# Designing an antibody Fv against the NLRP2 pyrin domain

The starting design was an antibody Fv with no reliably predicted position on its target, the pyrin domain of human NLRP2 (NACHT, LRR and PYD domains-containing protein 2). All structures and binding changes described here were computed, not observed in experiments.

Target sequence: MVSSAQMGFNLQALLEQLSQDELSKFKYLITTFSLAHELQKIPHKEVDKADGKQLVEILTTHCDSYWVEMASLQVFEKMHRMDLSERAKDEVRE

Starting design: VH: QITLKESGPTLVKPTQTLTLTCTVSGFSDKRYVDNWIRQPPGKALEWLGVIFGRGTAIYNAAFMSRLTITKDNSKNQVVLTMNNMDPVDTATYYCARMDFGELIIGMAYWGQGTLVTVSS VL: DIQMTQSPSSLSASVGDRVTITCKASQDIIMLLAWYQQKPGKAPKLLIYDATKRATGVPDRFSGSGYGTDFTFTISSLQPEDIATYFCQQGFIPPWTFGQGTKLEIK

This is the structural model for those sequences.
């Protein structure tokens, strides 16, 4: 399975809350923060061009969805977007 | 209640392969991520690796040439295989579970541990 | 790898005392720090996650603080059952590394 069907929160919806500048920062951080072997598989050129929906598809195609969840929360915290990480946690609790 | 229990040999000779099984019991709808961690006598805990929901494993680079972690969801088991054991690998081995249903990045559930001694 | 340095390595205190243990990360881990209690012959027990949040069922005398690289774990009023080794763990980047531990004894 290469889809994001098992994620506990809607990452696409959270990424859609970002401005274009913020989305570019998310892309930079998710690809550079993620030095683990799993995330070395991400095709960086495709990430550069992706919108929020396409980015979720790229990440979940190349990485375990649980890892994508963990990395995304860490990146939101690093971006000082704790409002998005708290929304994600709230969605998982429901 | 979720419980974890490690099982496998307690005495292994140098160069042999260690296989430990973590059996998870208890019903839960929650999402979990499982880890193997060891503690040499009198020393700090060492994280060995993790296995995610779809079976992807990530290993500590210090051990990755000798480690395999697999899971069998039909049996609720997580298996550690560690090749080429050496006396320095003597430790208590734990399986531990992160609660992804709460997005807790910490080991919320631990097995009781099993001491594995590696000696001639 | 991110190294976690605890201090002190051991301490003695009396019942009712306030106990403080520190943990320093070798690089910024934001708030992704956990604290564990380990009693002799037992598995560790998670007390604090995300630097400040108590795990379910953990008494409120246990608390944590910190962000970035410097973290503090506090027992506000030491009880006899709190004799244990305490250690921190970063959850930011694998390998998830642990501090060496602080052995707490009652005088």
């Amino acid at each position: 399975m290469v889809s994001s069907a098992q994620m506990g929160f809607n990452l696409q919806a959270l990424l859609e809350q970002l401005s274009q500048d913020e989305l570019s920062k998310f892309k930079y951080l998710i690809t550079t923060f993620s030095l683990a072997h799993e995330l070395q598989k991400i095709p960086h050129k495709e990430v550069d061009k992706a919108d929020g929906k396409q980015l979720v598809e790229i990440l979940t195609t190349h990485c375990d969805s649980y890892w994508v969840e963990m990395a995304s929360l860490q990146v939101f915290e690093k971006m000082h977007r704790m409002d998005l990480s708290e929304r994600a946690k709230d969605e998982v609790r429901e | 209640q979720i419980t974890l229990k490690e099982s496998g040999p307690t005495l292994v000779k140098p160069t042999q392969t260690l296989t430990l099984t973590c059996t998870v019991s208890g019903f839960s709808d929650k999402r979990y991520v499982d880890n193997w961690i060891r503690q040499p006598p009198g020393k700090a805990l060492e994280w060995l690796g993790v296995i995610f929901g779809r079976g992807t494993a990530i290993y500590n680079a210090a051990f990755m040439s000798r480690l395999t972690i697999t899971k069998d969801n039909s049996k609720n088991q997580v298996v550690l295989t560690m090749n080429n054991m050496d006396p320095v690998d003597t430790a208590t081995y734990y399986c531990a579970r992160m609660d992804f249903g709460e997005l807790i990045i910490g080991m919320a559930y631990w097995g009781q541990g099993t001491l594995v001694t590696v000696s001639s | 790898d991110i190294q976690m340095t605890q201090s002190p390595s051991s301490l003695s205190a009396s019942v009712g005392d306030r106990v403080t243990i520190t943990c320093k990360a070798s690089q910024d881990i934001i708030m992704l720090l956990a604290w564990y209690q380990q009693k002799p012959g037992k598995a560790p027990k998670l007390l604090i996650y995300d630097a400040t949040k108590r795990a379910t069922g953990v008494p409120d005398r246990f608390s944590g603080s910190g962000y970035g690289t410097d973290f503090t774990f506090t027992i506000s009023s030491l009880q006899p059952e709190d004799i244990a080794t305490y250690f921190c763990q970063q959850g930011f980047i694998p390998p998830w590394t642990f501090g060496q531990g602080t052995k707490l004894e009652i005088k």

Numbering runs sequentially along each chain. Antibody residues are marked heavy or light.

## 1. Heavy T56S

Heavy Thr56, in CDR-H2, had no assignable contacts before it was trimmed to serine. The calculation disfavored the mutation relative to the start. The Fv's position remained uncertain, leaving no structural explanation.

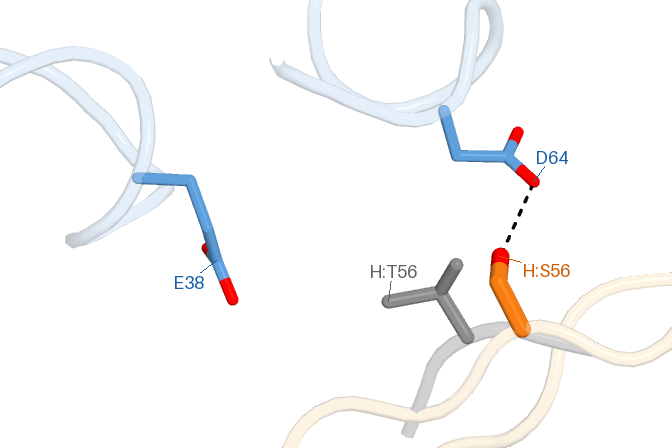
Heavy T56S near target Glu38 and Asp64, with the old side chain gray, the new one orange and the target residues blue. In every panel, a dashed line is a polar contact in that particular model; some don't hold up in repeat predictions, and the text doesn't count them.

## 2. Heavy D29S + R31K + R54K

This design replaced heavy Asp29 and Arg31 in CDR-H1 and heavy Arg54 in CDR-H2, none with known partners. Together the mutations were predicted to destabilize the complex. No clear binding mode emerged, and their effects could not be separated.

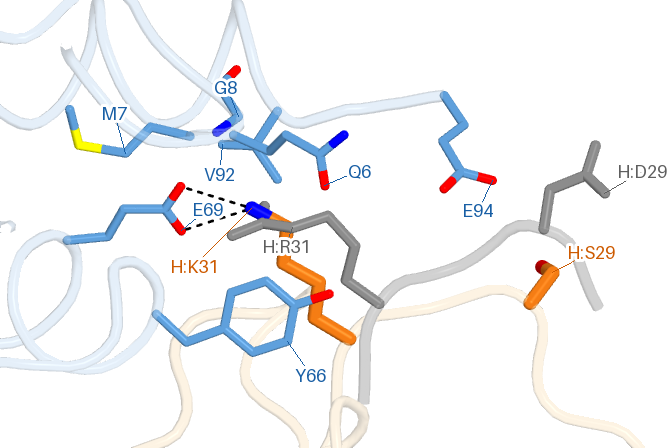
Heavy R31K and D29S with target residues including Gln6, Tyr66 and Glu69.

## 3. Heavy F52M

Flexible methionine replaced aromatic heavy Phe52 in CDR-H2, whose contacts were also undefined. The design was disfavored by the calculation, so the start remained the running best. Its placement was too uncertain to suggest why.

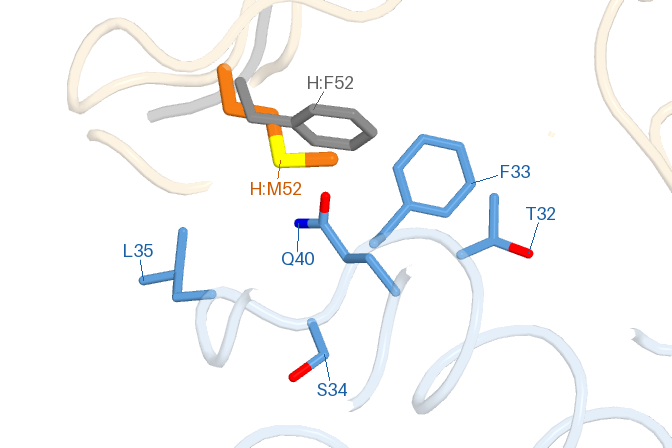
Heavy F52M, with the old binder overlaid on the new pose, near target Phe33, Ser34 and Leu35.

## 4. Light L32Y

Light Leu32 in CDR-L1, with no established contacts, became tyrosine. This was predicted to stabilize the complex, and the design became the running best.

The Fv now had a defined position. The tyrosine lay against target Gln74 and hydrogen-bonded to that residue's backbone and to target Glu77. A ring bearing a hydroxyl probably suited this polar stretch of helix, offering bonds that a leucine side chain cannot make.

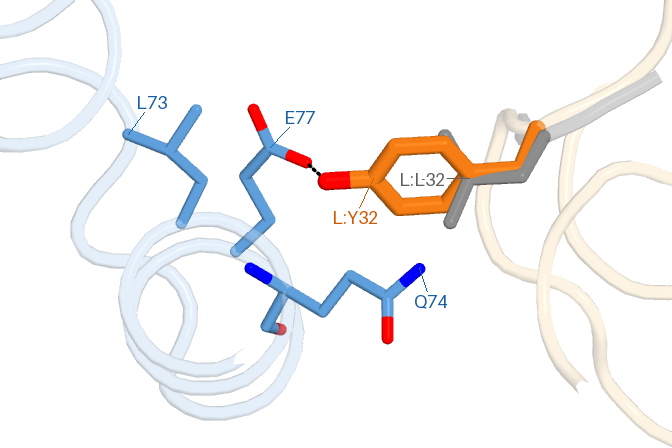
Light L32Y with target Leu73, Gln74 and Glu77.

## 5. Light Y32S

Serine replaced light Tyr32, the partner of target Gln74 and Glu77. The calculation disfavored this, and tyrosine stayed. With serine, the Fv could no longer be placed reliably, suggesting that a hydroxyl needed the ring's reach and packing surface.

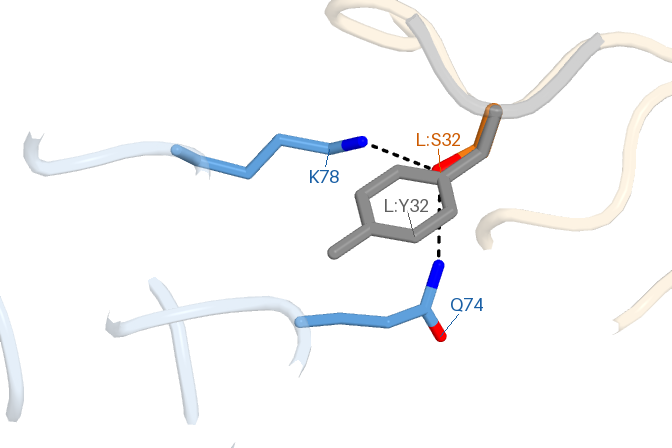
Light Y32S, with the old binder overlaid on the new pose, near target Gln74 and Lys78.

## 6. Heavy F100W

Heavy Phe100 in CDR-H3, which rested against target Tyr66, Glu69 and Met70, became tryptophan. Favored by the calculation, the mutation was carried forward.

Tryptophan kept the packing with target Tyr66 and Met70 and hydrogen-bonded to Glu69. Its indole NH, a donor that phenylalanine lacks, may have helped in this setting. Other contacts shifted too: heavy Leu103 reached target Phe9, while light Tyr67 left target Met82 and light Pro94 left target Leu35.

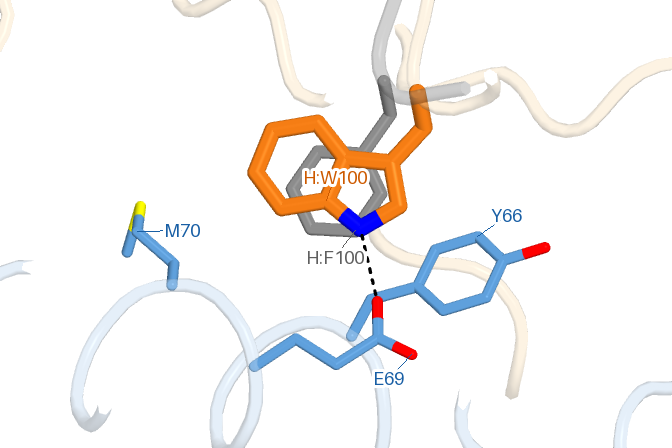
Heavy F100W with target Tyr66, Glu69 and Met70.

## 7. Light D28Q

Light Asp28 in CDR-L1 only grazed target Lys78. Changing it to glutamine was predicted to destabilize the complex, and aspartate was retained. Glutamine found no lasting partner. Losing a weak attraction to the lysine may have mattered, although contacts also changed elsewhere in both chains.

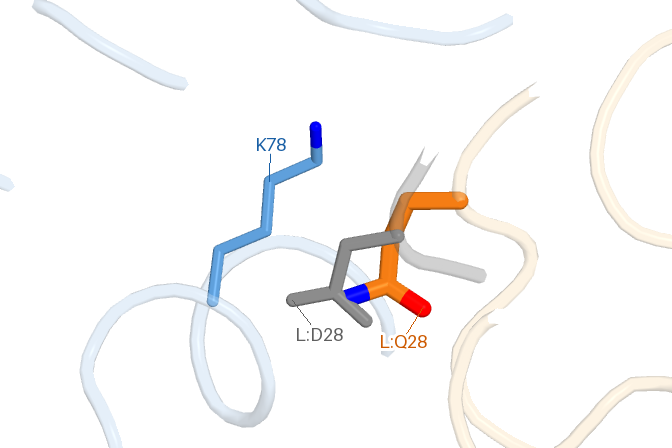
Light D28Q with target Lys78.

## 8. Heavy R31K

Heavy Arg31, which lay against target Tyr66 and formed a salt bridge with Glu69, became lysine. The calculation strongly disfavored this design, so arginine stayed. The defined binding mode disappeared even though the charge was preserved. Arginine's flat guanidinium group may be better at engaging a ring and a carboxylate together.

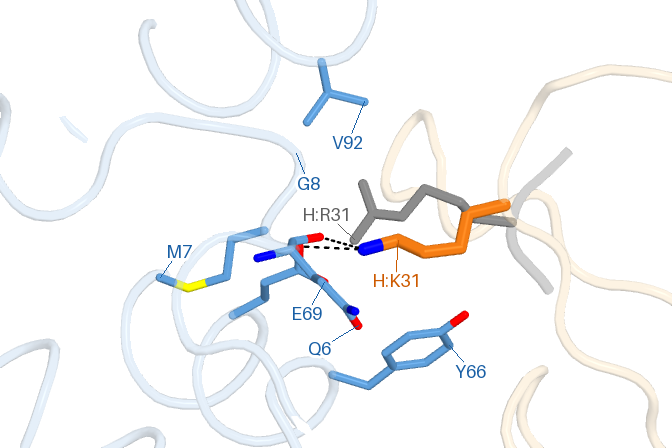
Heavy R31K with target residues including Tyr66 and Glu69.

## 9. Heavy F52M + light M31K + light G91L

Before these mutations, heavy Phe52 touched target Asp64, Tyr66, Trp67 and Met70. Light Met31 lay against target Glu77, and the backbone of light Gly91 hydrogen-bonded to target Gln74. The combination was predicted to stabilize the complex and became the running best.

Heavy Met52 packed against target Tyr66 and Trp67. Light Lys31, in CDR-L1, formed a salt bridge with target Glu77 and touched Met82, though it approached the target's positive Lys89. Light Leu91, in CDR-L3, just brushed target Met70 and Gln74. The salt bridge may have contributed, but this design alone could not apportion credit.

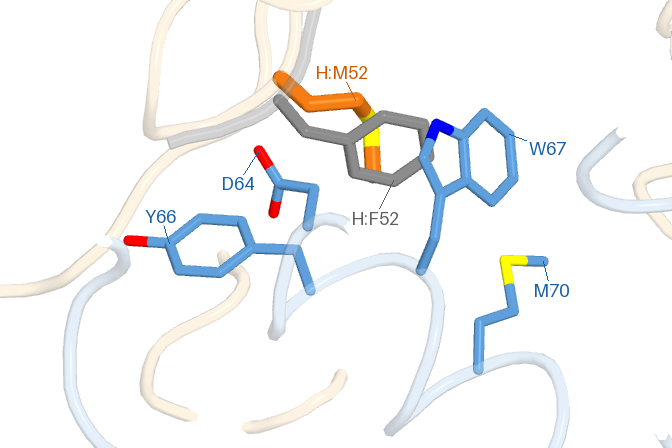
Heavy F52M with target Asp64, Tyr66, Trp67 and Met70.

## 10. Heavy G53S

Heavy Gly53 in CDR-H2, in faint contact with target Asp64 and Tyr66, became serine. Predicted stability was essentially unchanged, and glycine was kept. Serine packed against target Tyr66 while heavy Met52 shifted from that ring to target Asp64, so gains and losses may have balanced.

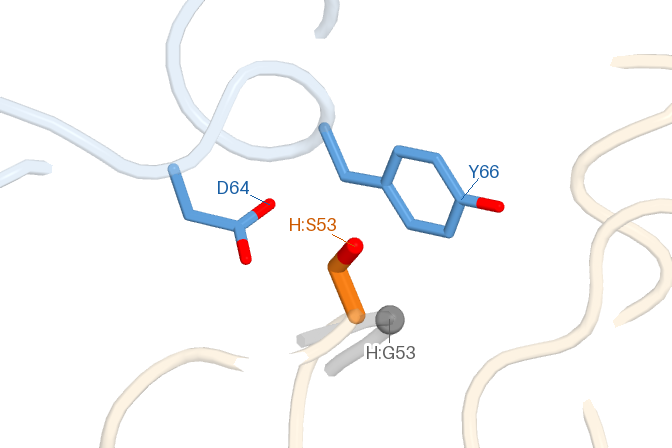
Heavy G53S with target Asp64 and Tyr66.

## 11. Heavy M52F

Heavy Met52, lying against target Tyr66 and Trp67, was returned to phenylalanine. The calculation disfavored the reversion, leaving methionine in place.

Phenylalanine touched both rings and target Asp64, but light Trp96 lost target Trp67 and light Lys53 lost its salt bridge with target Glu86. Methionine's flexibility may have let the light chain settle better. That advantage depended on context, since methionine had been disfavored in the starting sequence.

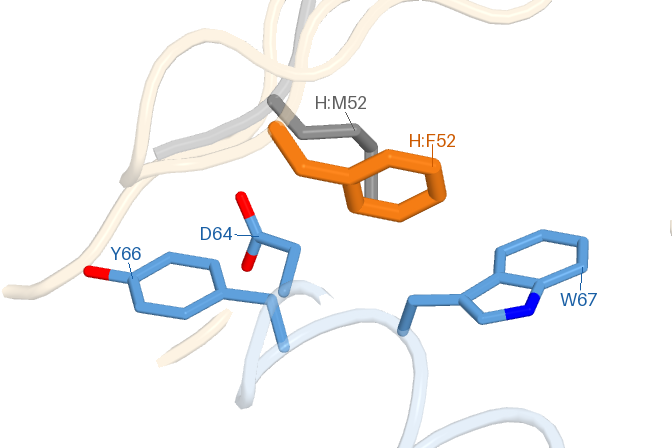
Heavy M52F with target Asp64, Tyr66 and Trp67.

## 12. Heavy R31K + T56S + W100F

In the running best, heavy Arg31 and Trp100 both engaged target Tyr66 and Glu69, with the tryptophan also touching target Met70. Heavy Thr56 skimmed target Asp64. Mutating all three was predicted to destabilize the complex greatly, and none of the mutations was kept.

Heavy Lys31 retained the packing and salt bridge, heavy Ser56 hydrogen-bonded to target Glu38 and Trp67, and heavy Phe100 touched target Glu69 without a hydrogen bond. These contacts did not readily explain so large a penalty. Design 8 made heavy R31K the leading suspect, though it was not isolated here.

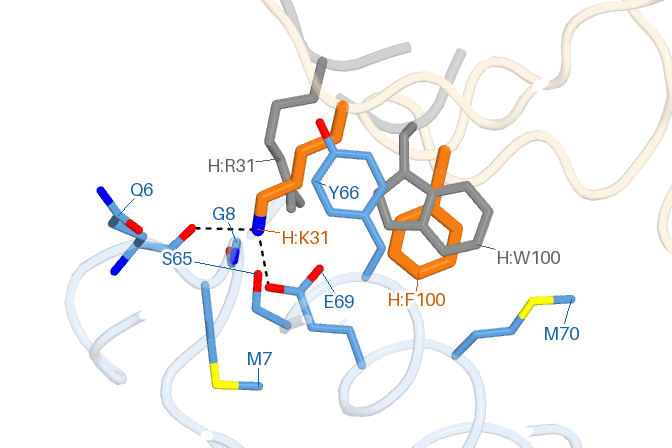
Heavy R31K and W100F with target residues including Gln6, Tyr66, Glu69 and Met70.

## 13. Heavy I58V

Heavy Ile58 in CDR-H2, which touched target Trp67, was shortened to valine. The calculation slightly favored this design, making it the running best. Valine made no persistent contact with the target, so the contacts did not explain the small gain.

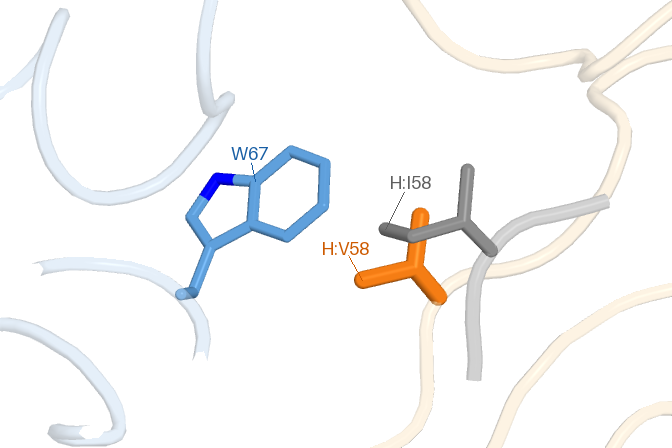
Heavy I58V with target Trp67.

## 14. Heavy W100F

Heavy Trp100, packed against target Tyr66 and Met70 and hydrogen-bonded to Glu69, reverted to phenylalanine. The calculation had no clear preference, and tryptophan stayed.

Phenylalanine touched the same residues without the hydrogen bond. New packing, including heavy Leu103 on target Leu73 and heavy Ile105 on target Met70, may have compensated. Tryptophan's earlier advantage therefore seemed to depend on the surrounding sequence.

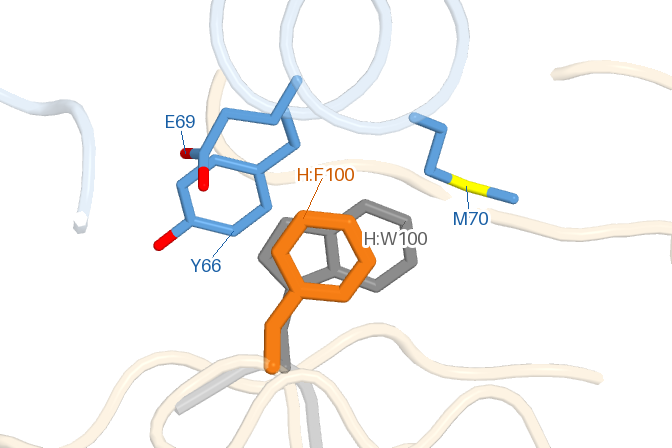
Heavy W100F with target Tyr66, Glu69 and Met70.

## The final design

Design 13 was the best overall, carrying heavy F52M + I58V + F100W and light M31K + L32Y + G91L. The calculation strongly favored it over the start, and its interface was predicted with confidence.

Final design: VH: QITLKESGPTLVKPTQTLTLTCTVSGFSDKRYVDNWIRQPPGKALEWLGVIMGRGTAVYNAAFMSRLTITKDNSKNQVVLTMNNMDPVDTATYYCARMDWGELIIGMAYWGQGTLVTVSS VL: DIQMTQSPSSLSASVGDRVTITCKASQDIIKYLAWYQQKPGKAPKLLIYDATKRATGVPDRFSGSGYGTDFTFTISSLQPEDIATYFCQQLFIPPWTFGQGTKLEIK

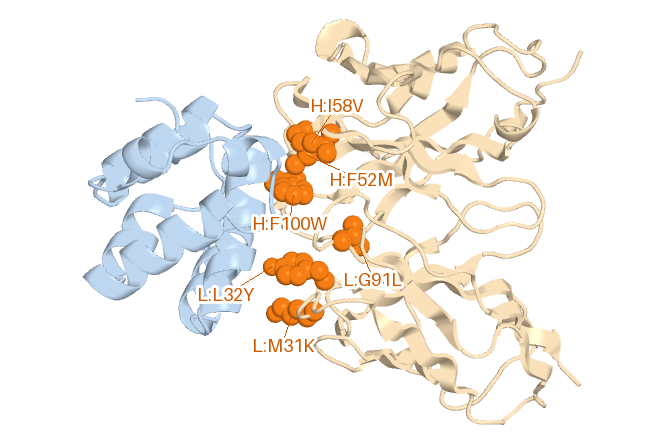
The final complex, with the target pale blue, the binder pale orange and the side chains that differ from the start as orange spheres.

## What the target wants

The predictions favored covering the target's helical patch of Tyr66, Trp67 and Met70 while supplying polar partners for its Glu69, Gln74 and Glu77. The clearest preferences were arginine at heavy 31, against target Tyr66 and Glu69, and tyrosine at light 32, against target Gln74 and Glu77.

Heavy 100 accepted either aromatic residue tried, with tryptophan ahead or level. Flexible methionine was preferred at heavy 52 once the binding mode was established. Light Phe92, Pro94 and Trp96 added nonpolar packing, and light Asp50 paired with target Lys89, but these positions were never varied.

The predictions argued against lysine at heavy 31, serine or leucine at light 32, and glutamine in place of light Asp28. They also gave reason to distrust a mutation merely because it preserved charge or added local contacts.